# Designing a minibinder against CyaY

The target is the iron-sulfur cluster assembly protein CyaY from Buchnera aphidicola.

Target sequence: MNNTLLFNHVFKKTLSIIDNELNRFVQYVDIDYIYQNNMINIIFENKKRIIINAQEYLNQLWMGTSKQGYHFIFKKKQWICIKTKKKFRDILKKEFLKQTNKKINFLKLKKIN

Starting binder sequence: MDDEDEAEFQEAKAIFERLKAEAERDGSPSEEDYQLLVRLAEKVGRLLRGSTDPALAKEYEDLLMEIDDLKNSYLFLFSILFDDADARRRR

Predicted complex (target, then binder):
Amino acid sequence: MNNTLLFNHVFKKTLSIIDNELNRFVQYVDIDYIYQNNMINIIFENKKRIIINAQEYLNQLWMGTSKQGYHFIFKKKQWICIKTKKKFRDILKKEFLKQTNKKINFLKLKKIN
Amino acid sequence: MDDEDEAEFQEAKAIFERLKAEAERDGSPSEEDYQLLVRLAEKVGRLLRGSTDPALAKEYEDLLMEIDDLKNSYLFLFSILFDDADARRRR
């Protein structure tokens, strides 16, 4: 699979994984989210947000939190931040814990097929 | 890099630097500025796709990442403004 086709596949799979987890999580926590146009926009009770998007020309996932934006490349079946080498899953988990005081593990983001 | 590609890149860079400076000064993005950033990203993305020189590709990648950051920050701000208006209507 060439890099562009692989990127498109794993990015869409990533959004699907997040969508499935958020659909269950909204039953326990007062959050909302919008999944459209190849983007997920998560809205917390305190009105802070996470936005997850793509830059297809770079084969990169982008995530914005209230604090900063991150660029990720896909390596070894997971998304890795270009600047910090931290895992997308870990940053996402940390932000959810901070904003909701609840743990959501996003376990399927650990290894994306 | 051919002369036309170089001119196109320098034009995109100049427009981006102006928009970046305006965003840092004002912080109130317009829809028109967002759409211009979308067009700039596509222009530089096409230059990157057509490039065979690693040094030029690196320059294109670096600018595209900066454009992407600013463009996506506008989406972040627009989403906040949209939610505030929707919340008022639903009260």

All structures and changes in binding described here were predicted, not measured.

## Helices 2 and 3 against the target

Predicted affinity after R49→Q/E61→R/L75→I was about that of the starting design, which stayed the current lead. Binder positions 49 and 61 still rested against target Y57 and L58, suggesting that their charges mattered little. In helix 3, I75 settled against target M39, which leucine had only grazed.

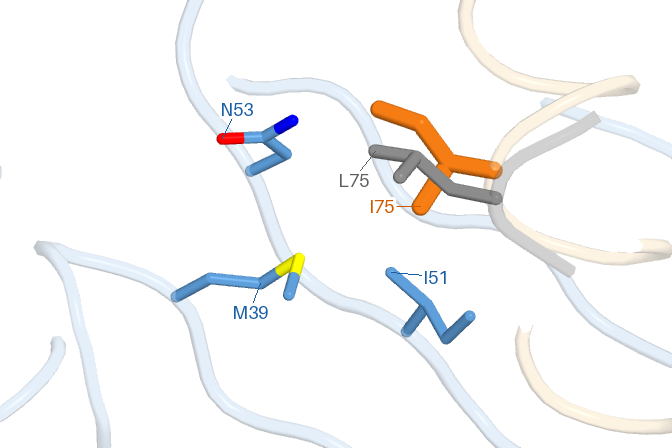
Binder L75→I near target M39, I51 and N53, with the old side chain gray, the new one orange and target residues blue. Throughout, dashed lines are the polar contacts of just the one model drawn; only those that persist from model to model count as bonds in the text.

With A41→G/R49→H/M65→A, the modelled binder appeared to fall far below the current lead, and no reliable pose emerged. M65 had lain against target L58 and H71, a span probably too long for alanine, while glycine may have weakened helix 2.

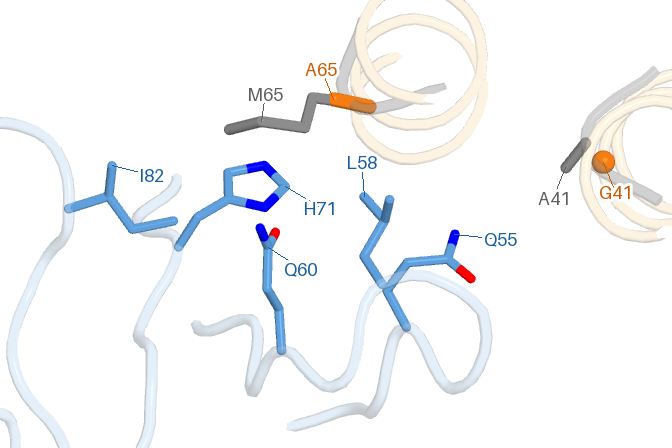
Binder M65→A and A41→G with target Q55, L58 and H71.

K71→I/N72→D/L75→G/F76→M was predicted to bind far more loosely, again without a dependable pose. Binder N72 had hydrogen-bonded to target N53, and F76 had covered target R49, I51 and T65. Aspartate cannot donate a side-chain hydrogen bond as asparagine can, though any of the edits could have contributed.

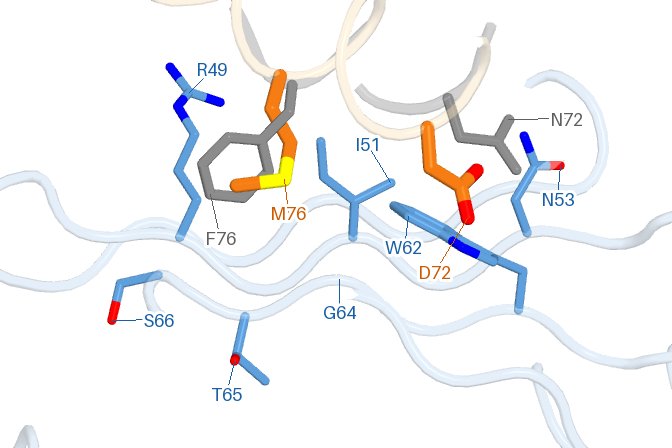
Binder F76→M and N72→D, overlaid on the earlier pose, with target I51, N53 and W62.

The L64→H/D69→I/K71→H/L75→M variant was expected to bind much less tightly and could not be placed with confidence. It put a polar ring where leucine had met target Q55, Y57 and L58, and removed the aspartate bonded to target W62 and H71.

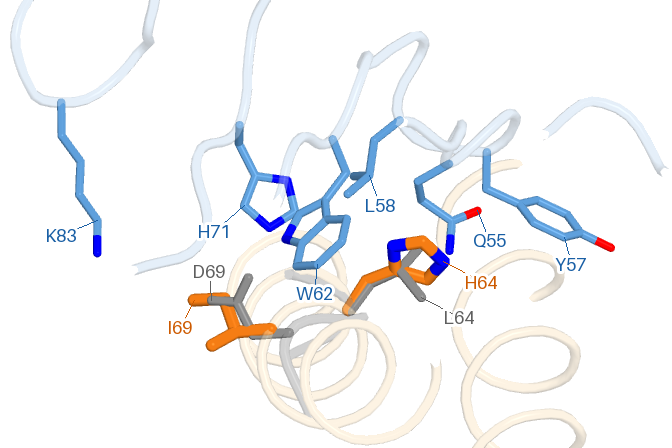
Binder L64→H and D69→I, overlaid on the earlier pose, with target Y57, L58, W62 and H71.

## Around target Y57, L58 and H71

E42→D/M65→F/I80→V outperformed the current lead in prediction and replaced it. Binder F65 kept methionine's contacts with target L58 and H71 and added Q60 and K83, plausibly because a broad ring covers more surface. In helix 2, D42 hydrogen-bonded to target Y57, which glutamate had only brushed. These gains apparently outweighed V80's reduced contact with target R49 and the loss of binder D69's two hydrogen bonds, while binder D68 picked up a bond to target H71.

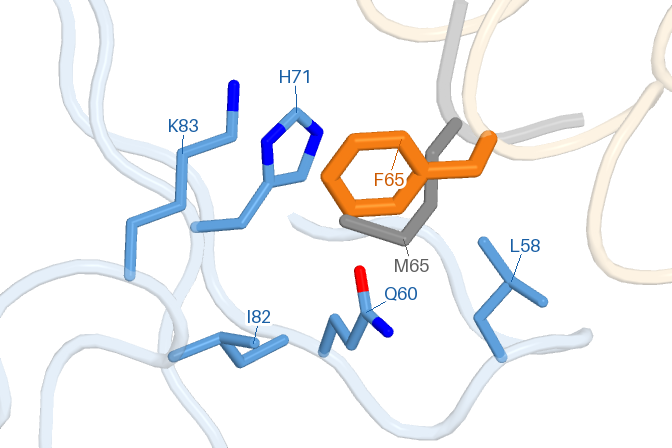
Binder M65→F with target L58, Q60, H71 and K83.

Following A41→N/L48→N/F65→L/N72→K, predicted affinity decreased. Binder L65 no longer reached target Q60 or K83, and K72 left target N53 and W62 for Q68. A new hydrogen bond from binder N41 to target Q55 apparently did not compensate.

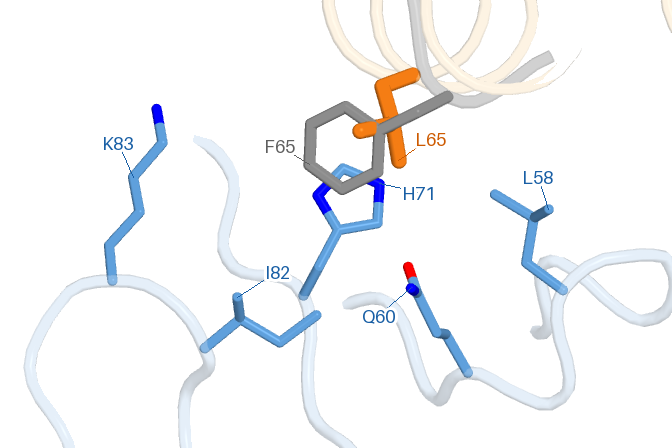
Binder F65→L with target L58, Q60, H71 and K83.

With R46→Y/R49→V/L64→W/F76→K, the modelled binder appeared much weaker than the current lead and had no trustworthy pose. Lysine brought a charge where phenylalanine had covered target I51 and W62, beside the positive target R49. Tryptophan may also have crowded target Y57 and L58.

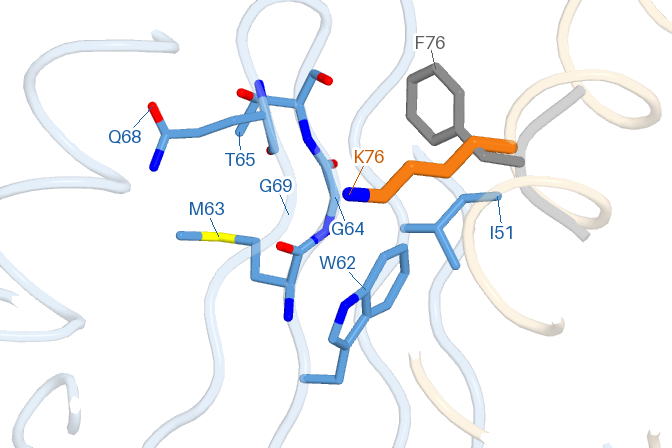
Binder F76→K, overlaid on the earlier pose, with target I51, W62, G64 and T65.

L48→I/F65→Y/D68→F was predicted to loosen binding. Of phenylalanine's target partners, binder Y65 kept only H71. F68 lay against target A54, Q55 and W62 but gave up aspartate's hydrogen bonds to Q55 and H71, so this spot may prefer a polar group to added bulk.

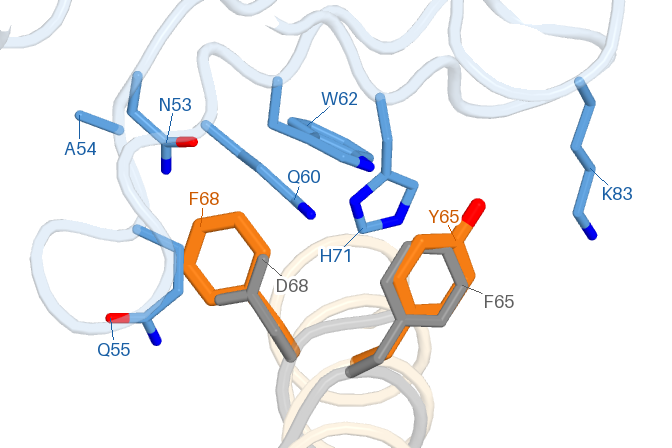
Binder F65→Y and D68→F with target Q55, W62 and H71.

The D69→N/S73→I/D84→N variant was expected to bind less tightly than the current lead. Binder N69 drew back from target H71, and neither other position made steady contact. Removing two negative charges may have hurt against this lysine-rich target, but the contacts explained little.

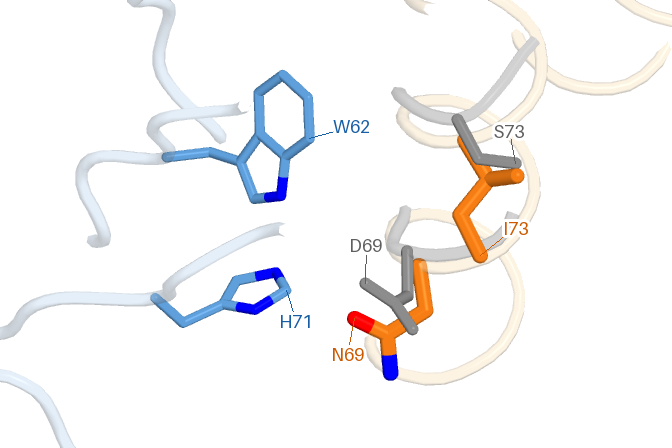
Binder D69→N and S73→I with target W62 and H71.

R46→E/V80→E/R90→N roughly matched the current lead in prediction and was not kept. Binder E46 gained a hydrogen bond to target Y57 while D42 lost its own, perhaps an even trade. E80 leaned on target R49.

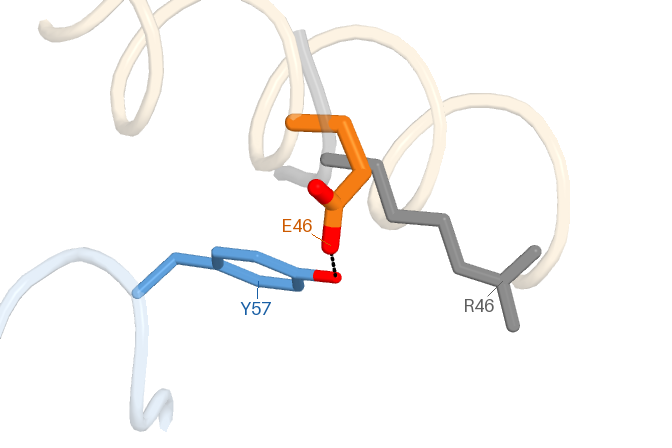
Binder R46→E with target Y57.

After A41→V/R46→Q/V80→E, predicted affinity increased, and this variant became the current lead. Binder V41 pressed against target Y57, which alanine had scarcely reached, and Q46 hydrogen-bonded to it without displacing the bond from D42. Tyrosine suits this pairing, offering a ring for nonpolar contact and a hydroxyl for polar partners. E80 only skimmed target R49 and had also been in the preceding variant, so the helix 2 edits seem the likelier cause.

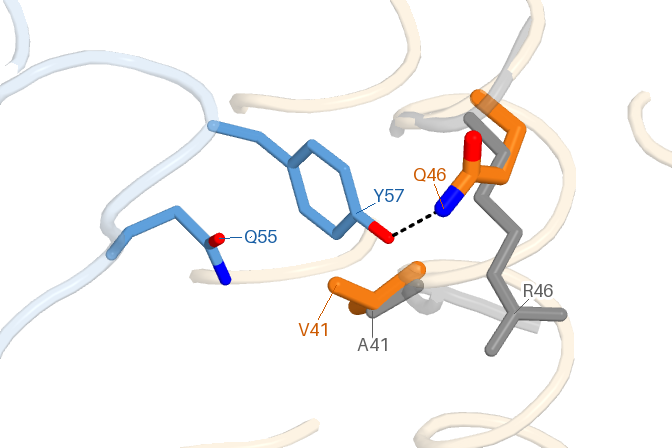
Binder A41→V and R46→Q with target Q55 and Y57.

## Helix 3 across the target's strands

With N72→A/L75→P/A87→W/R88→E, the modelled binder appeared to underperform the current lead by a wide margin. The pose shifted, the bond from binder position 72 to target N53 vanished, and F76 left target R49 and I51. Proline probably distorted helix 3, and W87's new contacts with target D32 and I43 brought no rescue.

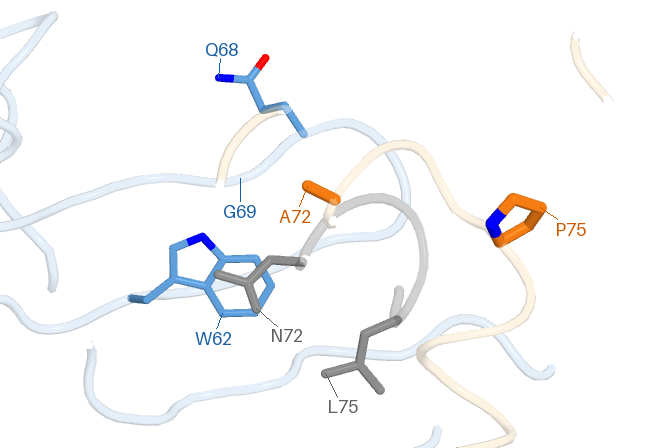
Binder N72→A and L75→P, with the old binder overlaid on the new pose, near target W62, Q68 and G69.

L64→I/S73→I/F76→V/F82→Y was predicted to bind more tightly and became the current lead. Binder V76 retained target I51, W62, T65 and S66 but released R49 and G64. I73 now met target S66 and Q68, I64 exchanged target Y57 for Q55 while keeping L58, and Y82 made no steady contact. Binder D69 regained its bond to target W62, L75 settled on target I51, and E80 bonded to the backbone of target R49.

The smaller valine may have let the helix seat better. Isoleucine at 73 had found no partner when tried alongside F76, so its value probably depended on its neighbors.

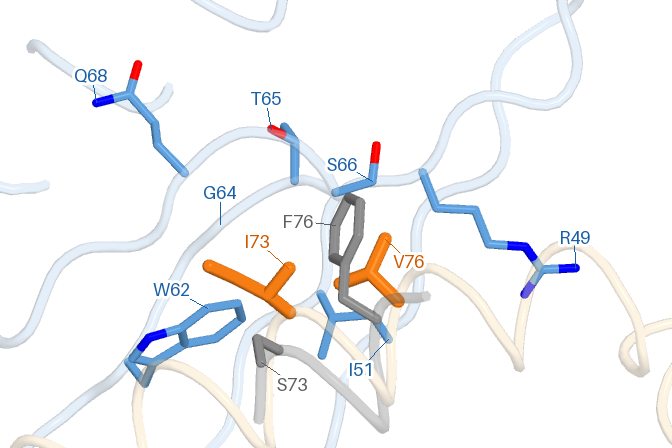
Binder F76→V and S73→I with target I51, W62, S66 and Q68.

The D42→L/N72→H/S79→N/E80→L variant was expected to bind far less tightly, and its pose was unresolved. All four replaced residues had made hydrogen bonds, to target Y57, N53 or the backbone of R49. Leucine side chains cannot form such bonds, but no single edit could be blamed.

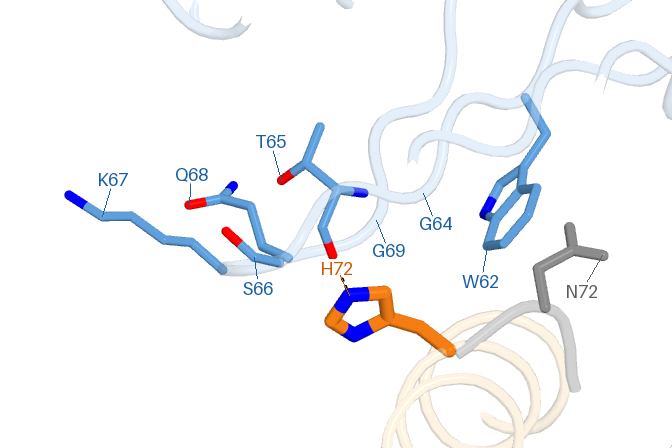
Binder N72→H with target W62, G64 and T65.

I64→V/K71→L/S79→G fell far short of the current lead in prediction. Binder V64 kept target Q55 and L58, and L71 lost only a faint contact with Q55. G79 kept its backbone bond to target R49 but no longer nestled against it. Elsewhere, binder V41 and Q46 lost target Y57, and I73 lost target S66. Glycine may have loosened the helix, since the local changes seemed small for such a drop.

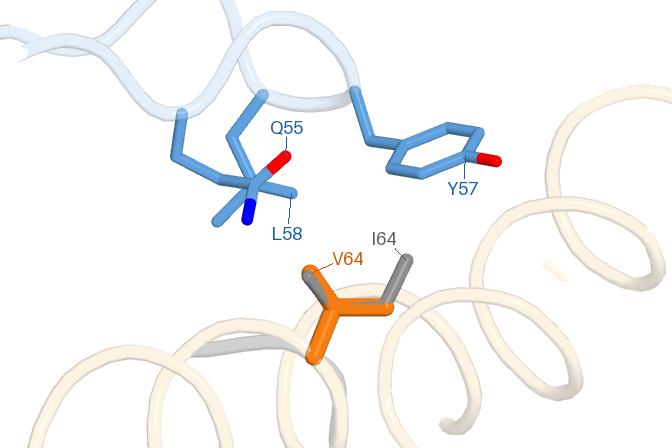
Binder I64→V with target Q55, Y57 and L58.

Following D42→T/G45→A/N72→Y, predicted affinity decreased sharply. Binder Y72 spread over target I51, W62, G64 and T65 and bonded to the T65 backbone, but the bond to N53 was gone and the pose moved. Binder positions 42 and 46 both lost their bonds to target Y57. A bulky residue can apparently gain contacts locally while pulling others apart.

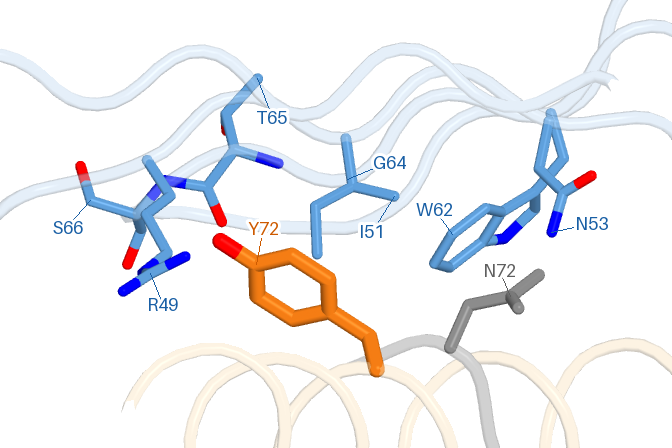
Binder N72→Y with target I51, N53, W62 and T65.

With V76→S/S79→E/D83→Y/R90→N, the modelled binder appeared weaker than the current lead. Small, polar S76 made only glancing contact with target I51 and W62. Y83 traded the salt bridge with target R49 for a hydrogen bond to target D32. Although E79 reached target M39, N41 and I51, the pose shifted and binder I73 and L75 lost their contacts.

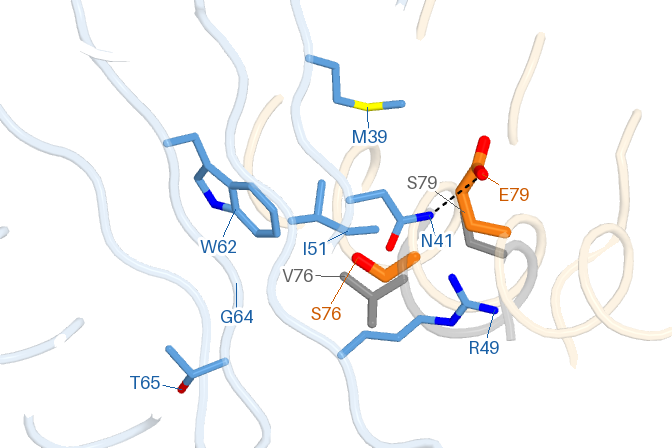
Binder V76→S and S79→E with target N41, R49, I51 and W62.

L48→V/E61→N/V76→M was predicted to bind far more loosely. Binder N61 still met target L58, and V48 lost only marginal contacts. M76 kept target I51 but swapped W62, T65 and S66 for R49 and G64. In the altered pose, binder I73 lost its contacts and E80 its bond to the target R49 backbone, suggesting that methionine fitted this seating poorly.

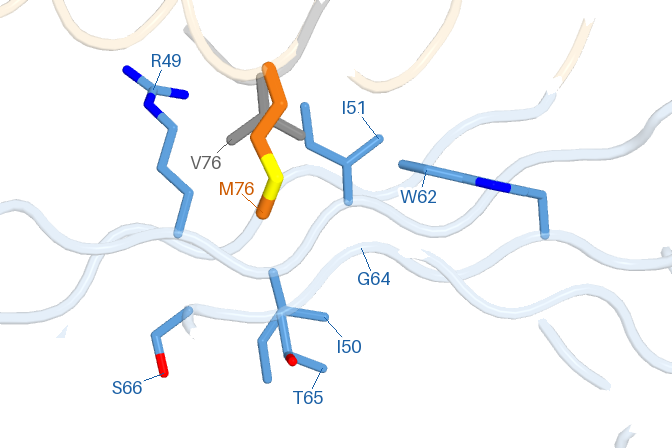
Binder V76→M with target R49, I51, W62 and G64.

## The patch from target Q55 to H71

The G45→E/R49→H/F65→Q/D68→T variant was expected to bind much less tightly than the current lead. New hydrogen bonds joined binder E45 to target Q55, H49 to target Y57, and Q65 to the target H71 backbone. However, position 65 lost target I82 and K83, T68 lost the bond to target H71, and binder V41 and Q46 left target Y57. The new polar contacts apparently could not replace the established fit.

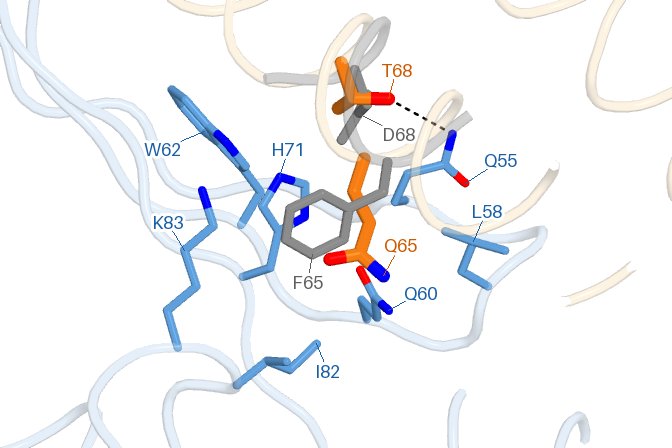
Binder F65→Q and D68→T with target Q55, H71, I82 and K83.

## What CyaY asks of a binder

The best design combined E42→D/M65→F, A41→V/R46→Q and L64→I/S73→I/F76→V/F82→Y, with position 80 passing from isoleucine through valine to glutamate. It had a confidently modelled interface and was predicted to bind far better than the start.

Final binder sequence: MDDEDEAEFQEAKAIFERLKAEAERDGSPSEEDYQLLVRLVDKVGQLLRGSTDPALAKEYEDLIFEIDDLKNIYLVLFSELYDDADARRRR

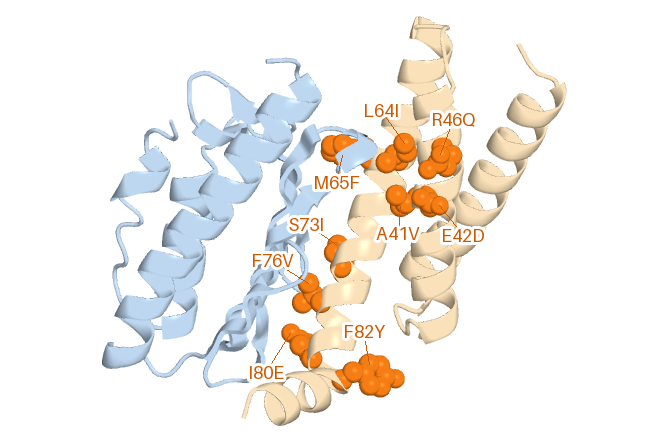
The final complex, with the target pale blue, the binder pale orange and side chains that differ from the start as orange spheres.

Because edits came in groups, the preferences at each position are inferences. On helix 2, the predictions favor surrounding target Y57 with a small nonpolar residue at 41 and hydrogen-bonding partners at 42 and 46.

On helix 3, they favor isoleucine or leucine at 64 against target L58, and phenylalanine at 65 across target L58, H71, I82 and K83. Short polar residues suit the middle, with binder D68 bonding to target Q55 and H71, D69 to target W62, and N72 to target N53. Further along, they favor compact nonpolar V76 over target I51 and W62, paired with I73 against target S66 and Q68. Binder S79, E80 and D83 then engage target R49 through backbone hydrogen bonds and a salt bridge.

The predictions argue against replacing binder N72 or F65, placing polar residues at 64 or 76, and introducing glycine or proline into these helices. They also disfavor gaining a local contact at the cost of the hold on target Y57 or the seating of helix 3.